# An antibody Fv against PatD, side chain by side chain

The target, the cyanobacterial heterocyst frequency control protein PatD: MNFSAYQQLKIDLQTLATDLTPLQQESGALVRQGQGFLSFWETQLAPLTGEQLPEKIYSAWRSLHTELYRGLRLLNTDLIFLQGSRSPNTQSQKQQQIQARLAQLDQYCTEIIKLGDRLTPEA

The starting antibody Fv: VH: EVQLVQSGAEVKKPGSSVKVSCKASGGSVSDGAISWVRQAPGQGLEWMGGIIPLLEKINYAQKFQGRVTITADESTSTAYMELSSLRSEDTAVYYCARNKDYINFGADSWGQGTLVTVSS VL: NFMLTQPHSVSESPGKTVTISCTRSSGFIFGYYVYWYQQRPGSAPTTVIYRNDERPSGVPDRFSGSIDSSSNSASLTISGLKTEDEADYYCQSHEINKWISVFGGGTKLTVL

The predicted pose of the binder on its target:
Amino acid sequence: MNFSAYQQLKIDLQTLATDLTPLQQESGALVRQGQGFLSFWETQLAPLTGEQLPEKIYSAWRSLHTELYRGLRLLNTDLIFLQGSRSPNTQSQKQQQIQARLAQLDQYCTEIIKLGDRLTPEA
Amino acid sequence: EVQLVQSGAEVKKPGSSVKVSCKASGGSVSDGAISWVRQAPGQGLEWMGGIIPLLEKINYAQKFQGRVTITADESTSTAYMELSSLRSEDTAVYYCARNKDYINFGADSWGQGTLVTVSS
Amino acid sequence: NFMLTQPHSVSESPGKTVTISCTRSSGFIFGYYVYWYQQRPGSAPTTVIYRNDERPSGVPDRFSGSIDSSSNSASLTISGLKTEDEADYYCQSHEINKWISVFGGGTKLTVL
Repeated sequence: MNFSAYQQLKIDLQTLATDLTPLQQESGALVRQGQGFLSFWETQLAPLTGEQLPEKIYSAWRSLHTELYRGLRLLNTDLIFLQGSRSPNTQSQKQQQIQARLAQLDQYCTEIIKLGDRLTPEA
Repeated sequence: EVQLVQSGAEVKKPGSSVKVSCKASGGSVSDGAISWVRQAPGQGLEWMGGIIPLLEKINYAQKFQGRVTITADESTSTAYMELSSLRSEDTAVYYCARNKDYINFGADSWGQGTLVTVSS
Repeated sequence: NFMLTQPHSVSESPGKTVTISCTRSSGFIFGYYVYWYQQRPGSAPTTVIYRNDERPSGVPDRFSGSIDSSSNSASLTISGLKTEDEADYYCQSHEINKWISVFGGGTKLTVL
């Protein structure tokens, strides 16, 4: 099973965390970021079934993988909401929420990558 | 269905240590996250810490850091919590709890509890 | 670190509906799962709600959980109250960046 996609997702989450404020100033940019994450998931991560994982590791991987998808969907919703927000107080609150979620998703990627590092990759 | 069975009640002197066991049956101690939660008489639930064996993750509440050690033995399907330097205020019922998910230290199953009494 | 605040006690008559709140002091509650536990006197806790709104097998559908992002709170709602629902109720939430968990202070439900 190819774990490199989780490493790329982790990089992209960190990039958005850095660029959140600048991107908020560009029309539609946050919405496109959310769409990009969901497209990356559908093409690179959703096809991973975990069938080749040892049974013990499968449960942990499946739990983290499923939660990562749920988190990306919520992130997309949050980015759409922030893009349309006009109140400075609402924007600040949503920005903080998005930063917390990005950190959470980064942590889940880290745990999945660690699971992968403890396995001998198969061809 | 996982069942968690804990070791029996203990009476301890101040300054000693206690080690409580939590045996999982119908599953393994490695099938999720194991938490230790205590409840002093008439008080609420207090999270002490937990272990997720397959993620090689152990963490403790700040209040217990340095006094608590949580371990798991996969060969016997048993988790352990050891609390050292006992004081009278450590008198409580100690619970183990399991989350079948690996995402946090929530609980879907609970042990029956172990009363630890610390008295002179 | 964060705290979860619950009312100390609530009461209501059999057949009525009660709601128990659980307010998170920092961090957005909807970003972290909330679990609800019931504890009858002299007994171990049991899980009545996990992951915000899911009921374990065997928990009656009159128990429900919800999240309100605007008040940063979770709620446990028990409809059709029965005398057997008289218990202490605890919420629990987490902070995954540090892998810690916190319980609310607990709510004593009295069914009069």

The site was helical. One stretch, from Lys56 to Asp78, included Ala60, Ser63 and Glu67. Another, from Gln93 to Arg118, mixed Ala100, Ala103, Tyr108 and Leu115 with glutamines and charged residues.

Binder residues are marked HC (heavy chain) or LC (light chain), and unmarked residues belong to PatD. Numbering is sequential along each chain. All structures and binding changes were computed, not measured in the lab.

## The heavy-chain loops around Ala60

The first variant changed HC tyrosine 102 to methionine in CDR-H3, and was predicted to be neutral for binding. The tyrosine had rested against Ser59, Ala60 and Ser63, with a backbone hydrogen bond to Ser63. Methionine kept only Ser59 and Ala60. Elsewhere, HC Leu54 reached Ala60 and LC Phe30 left Leu74. The starting design was retained.

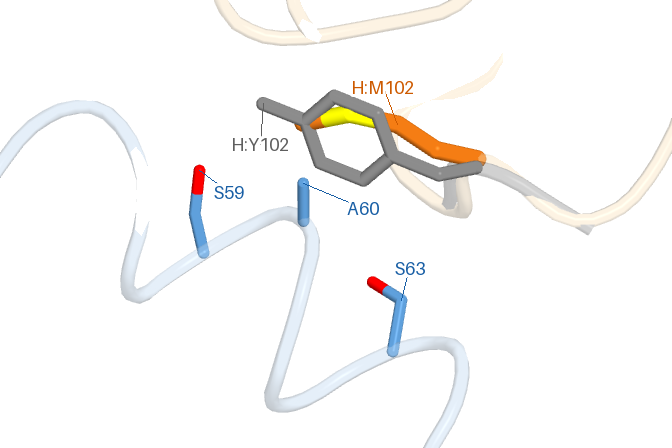
HC tyrosine 102 to methionine beside Ser59, Ala60 and Ser63, with the old side chain gray, the new one orange and target residues blue. These views use one predicted model apiece and draw its polar contacts as dashes; the text goes by what most predictions agree on, which may be fewer bonds.

With HC leucine 54 changed to valine in CDR-H2, predicted binding rose. Leucine had offered just a backbone hydrogen bond to Arg118. Valine kept it and settled against Ile57 and Ala60, although LC Phe30 lost Leu74. The shorter, branched side chain probably fitted this nonpolar patch better. This became the best design so far.

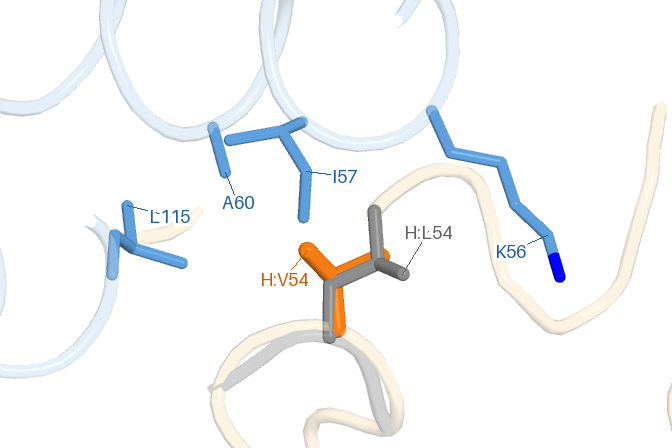
HC leucine 54 to valine among Lys56, Ile57, Ala60 and Leu115.

## The light-chain loops around Gln104

Once LC glycine 31 was changed to arginine in CDR-L1, the modelled hold on the target loosened greatly. Glycine had made a backbone hydrogen bond to Gln104. The variant could not be placed reliably, so its contacts were unknown. A long, positive side chain may have been hard to accommodate near Arg101. Glycine stayed.

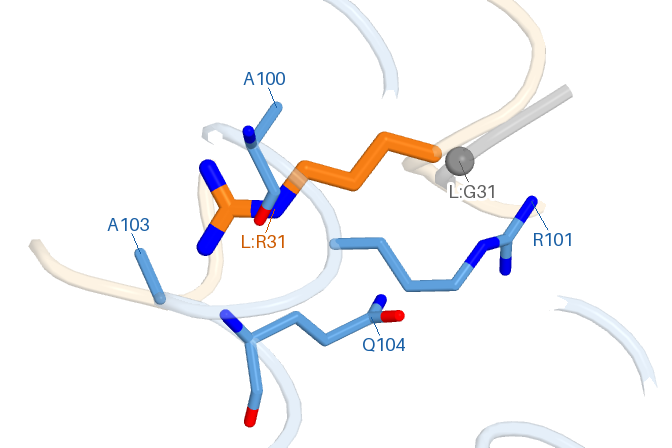
LC glycine 31 to arginine, with Ala100, Arg101, Ala103 and Gln104.

Changing LC isoleucine 96 to valine in CDR-L3 was computed to be neutral. Isoleucine had lain against Gln104 and Tyr108, whereas valine, one carbon smaller, made no consistent contact. Those contacts apparently contributed little, but the substitution brought no gain and was not kept.

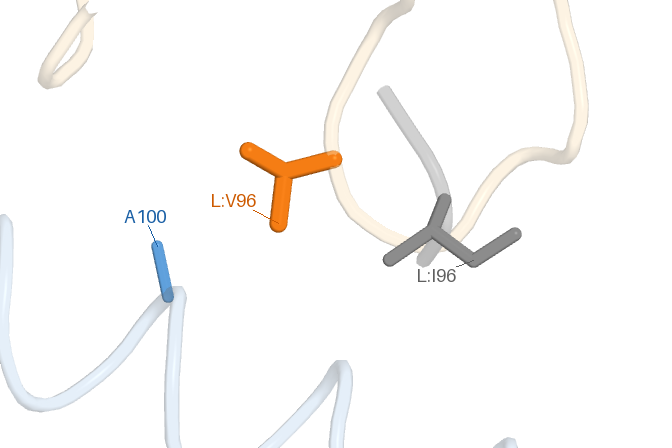
LC isoleucine 96 to valine near Ala100, with the old binder overlaid on the new pose.

## CDR-H3 and the aromatic residues of CDR-L1

Given HC tyrosine 102 to histidine, predicted binding stayed level. The smaller ring still met Ser59 and Ala60 but gave up both the contact and the backbone hydrogen bond with Ser63, suggesting that neither was essential. Tyrosine remained.

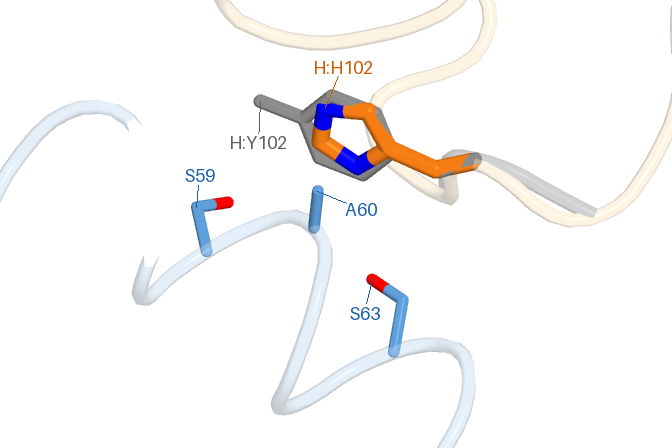
HC tyrosine 102 to histidine beside Ser59, Ala60 and Ser63.

With LC phenylalanine 30 changed to tryptophan, the binder's grip was expected to hold. In the best design so far, phenylalanine touched Gln97, and the larger indole extended to Asp78 and Arg101 as well. Covering more of this polar surface gave no evident advantage, and the variant was set aside.

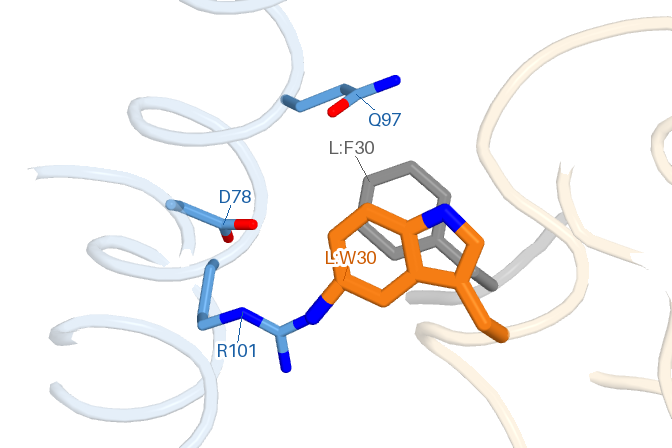
LC phenylalanine 30 to tryptophan, with Asp78, Gln97 and Arg101.

The substitution of LC phenylalanine 28 to serine was neutral for predicted binding. The ring had leaned on Gln96 and Gln97, while serine only grazed Gln97 and Ala100. HC Leu55 gained contact with Glu111, and LC Ile96 lost Tyr108. The ring seemed dispensable against these flexible glutamines, though it was left in place.

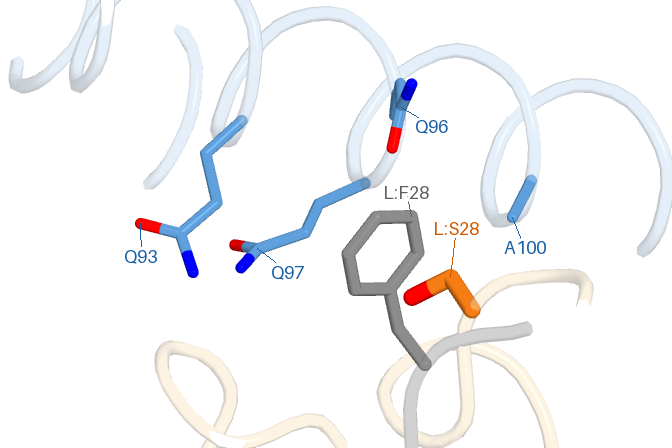
LC phenylalanine 28 to serine near Gln93, Gln96, Gln97 and Ala100.

## The surface from Lys56 to Ser63

When HC tyrosine 102 to methionine was tried again, now alongside HC Val54, computed binding dropped. Methionine touched only Ala60, losing Ser59, Ser63 and the backbone hydrogen bond, and neighboring HC Ile103 no longer rested against Tyr108. These wider losses may explain why a previously neutral substitution was costly in this background. It was not kept.

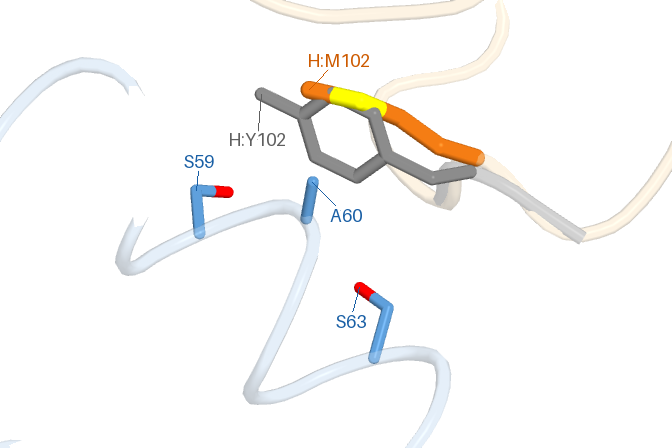
HC tyrosine 102 to methionine, with Ser59, Ala60 and Ser63.

After the change of HC valine 54 to glutamate, the predicted hold loosened. Glutamate kept the backbone hydrogen bond, touched Lys56 and formed a salt bridge with Arg118, but abandoned Ile57 and Ala60. HC Glu56 lost its own bridge to Arg118, and LC Trp99 lost Gln107. The new charge appeared merely to replace an existing ion pair while sacrificing nonpolar contact. Valine stayed.

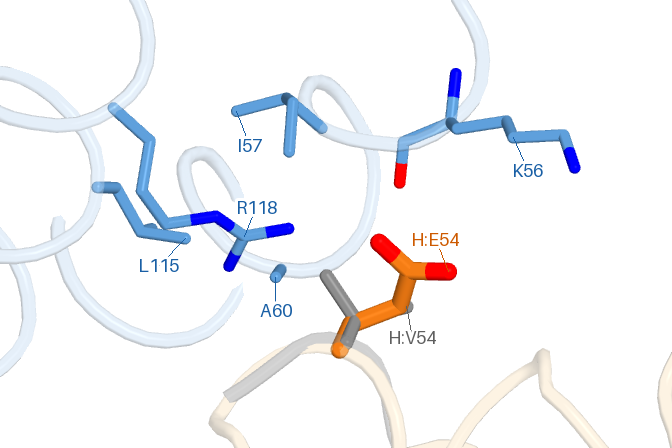
HC valine 54 to glutamate among Lys56, Ile57, Ala60, Leu115 and Arg118.

## CDR-L3 and CDR-H3 around Tyr108

Changing LC asparagine 97 to valine in CDR-L3 was predicted to be strongly favorable. Both side chains sat against Ala103, and nearby LC Trp99 now reached Tyr108. Valine plausibly suited alanine's methyl group better than a polar amide, which is costly to shield from water, and it may also have helped position the loop. With HC Val54 and LC Val97, this became the best design so far.

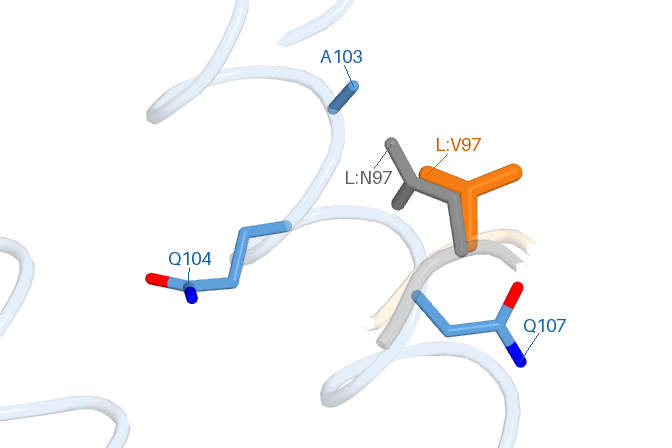
LC asparagine 97 to valine beside Ala103, Gln104 and Gln107.

Given HC isoleucine 103 to tyrosine in CDR-H3, modelled binding fell. Tyrosine preserved the contacts with Glu67 and Tyr108 but not the backbone hydrogen bond to Tyr108. LC Trp99 also lost Tyr108, while HC Val54 gained Ile57. The bulkier ring may have disturbed the fit around Tyr108, and isoleucine was retained.

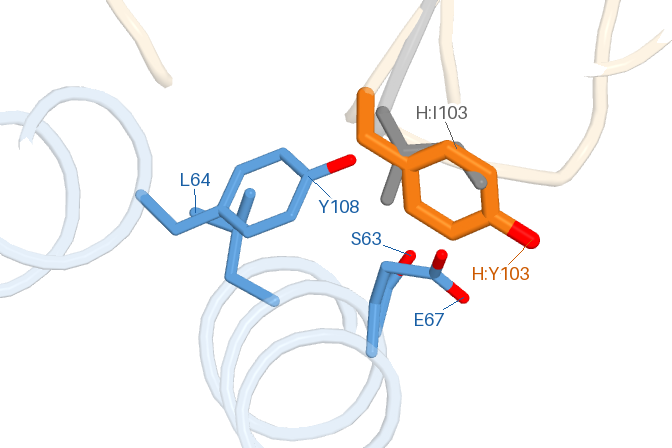
HC isoleucine 103 to tyrosine among Ser63, Leu64, Glu67 and Tyr108.

With HC isoleucine 103 changed to aspartate, the computed hold loosened sharply. Aspartate also touched Glu67 and Tyr108, and again the backbone hydrogen bond and the contact of LC Trp99 with Tyr108 disappeared. HC Leu55 gained Leu64, and HC Val54 lost Lys56. Unlike tyrosine, aspartate put a negative charge beside Glu67, a likely reason for the larger penalty. The variant was dropped.

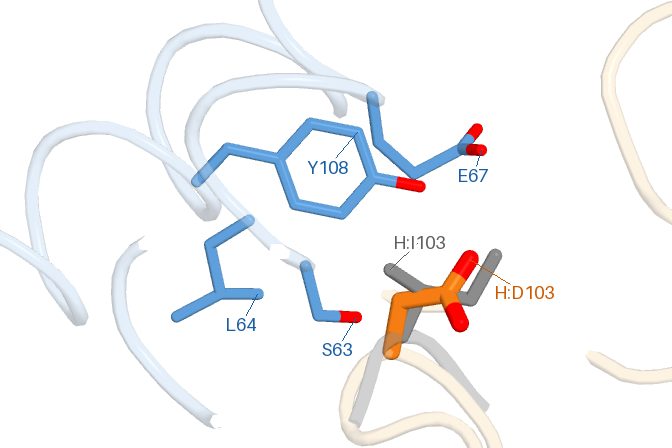
HC isoleucine 103 to aspartate among Ser63, Leu64, Glu67 and Tyr108.

The substitution of LC tryptophan 99 to threonine in CDR-L3 was highly unfavorable for predicted binding. The indole had spanned Gln107, Tyr108 and Glu111, whereas threonine found no stable contact. Among other shifts, HC Tyr102 lost its hydrogen bond to Ser63 and HC Val54 left Lys56. The broad ring probably helped seat both chains, and it stayed.

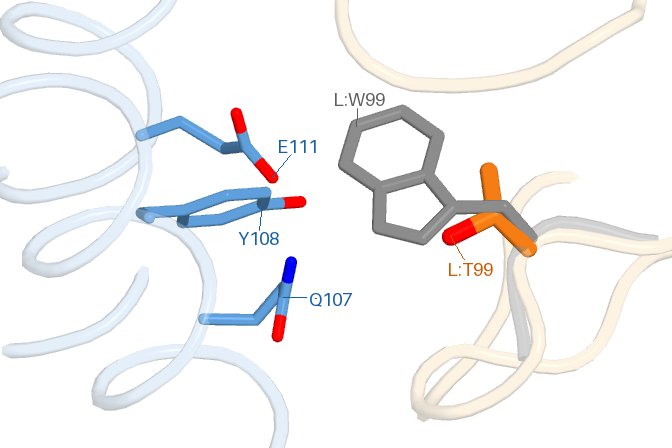
LC tryptophan 99 to threonine, with Gln107, Tyr108 and Glu111.

## The surfaces near Leu115, Arg101 and Ser63

Given HC leucine 55 to methionine in CDR-H2, expected binding stayed level. Leucine had met Leu115, while the more flexible methionine met Leu64 and Glu111. This looked like an even exchange between similarly sized nonpolar side chains, and leucine remained.

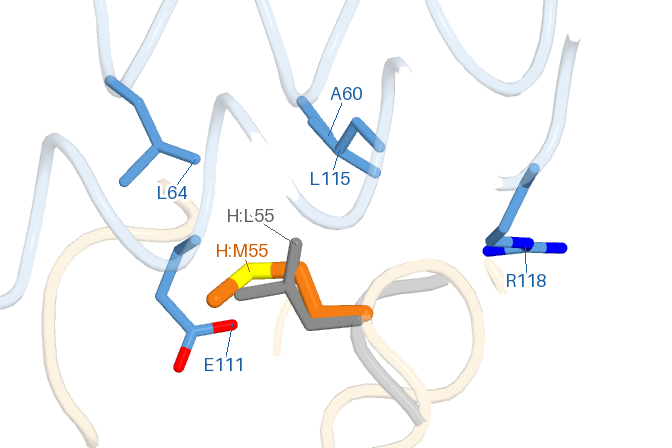
HC leucine 55 to methionine near Ala60, Leu64, Glu111, Leu115 and Arg118.

Once LC glycine 31 was changed to valine in CDR-L1, the modelled hold tightened. The backbone hydrogen bond to Gln104 survived, valine nestled against Ala100 and Arg101, and both it and LC Phe30 gained backbone hydrogen bonds to Arg101. A compact, uncharged side chain apparently filled space that glycine left empty and arginine could not use. This became the best design so far.

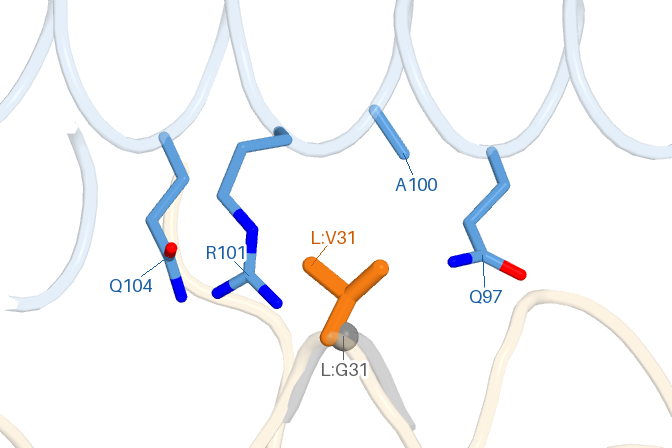
LC glycine 31 to valine beside Gln97, Ala100, Arg101 and Gln104.

Changing HC tyrosine 102 to phenylalanine was predicted to be neutral. The ring kept Ser59, Ala60 and Ser63, along with the backbone hydrogen bond, so the hydroxyl seemed unnecessary. LC Arg51 gained a salt bridge with Glu67 without evident benefit. Tyrosine was kept.

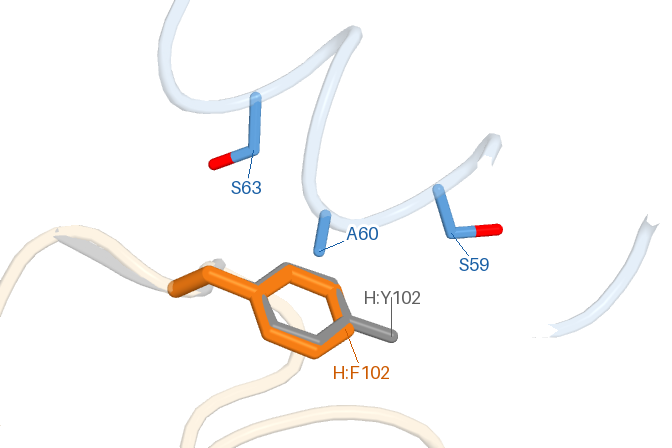
HC tyrosine 102 to phenylalanine beside Ser59, Ala60 and Ser63.

## The whole interface

The best design overall combined HC Val54, LC Val31 and LC Val97, and was predicted to bind far better than the start, with a confidently modelled interface.

Its sequence: VH: EVQLVQSGAEVKKPGSSVKVSCKASGGSVSDGAISWVRQAPGQGLEWMGGIIPVLEKINYAQKFQGRVTITADESTSTAYMELSSLRSEDTAVYYCARNKDYINFGADSWGQGTLVTVSS VL: NFMLTQPHSVSESPGKTVTISCTRSSGFIFVYYVYWYQQRPGSAPTTVIYRNDERPSGVPDRFSGSIDSSSNSASLTISGLKTEDEADYYCQSHEIVKWISVFGGGTKLTVL

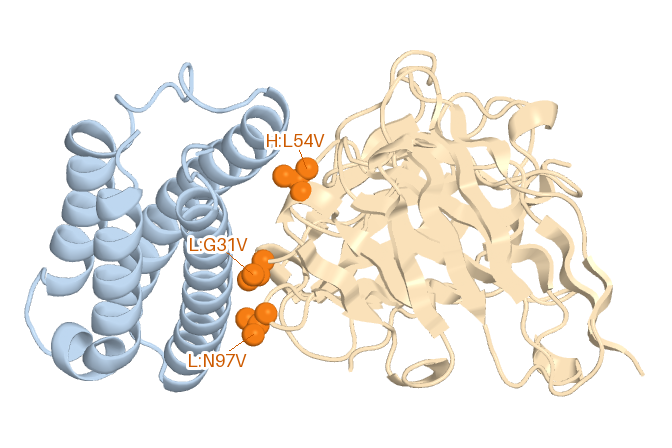
The final complex, with PatD pale blue, the binder pale orange and side chains that differ from the start as orange spheres.

The predictions favored an interface centered on Tyr108, with a broad aromatic ring at LC 99 and a branched nonpolar residue at HC 103 that preserved the backbone hydrogen bond. Around this center, they favored compact nonpolar side chains facing the target's alanines: valine at HC 54 against Ala60, at LC 31 against Ala100 and at LC 97 against Ala103. Salt bridges joined HC Glu56 to Arg118, HC Lys57 to Glu111 and framework HC Glu74 to Lys56, though no variant isolated their value.

LC 28, LC 30, LC 96 and HC 55 tolerated the substitutions tried, and at HC 102 aromatic rings were more dependable than methionine. The changes to avoid, by these predictions, were a negative charge at HC 54 or HC 103, a bulky ring at HC 103, a long positive side chain at LC 31, and a small residue in place of LC Trp99.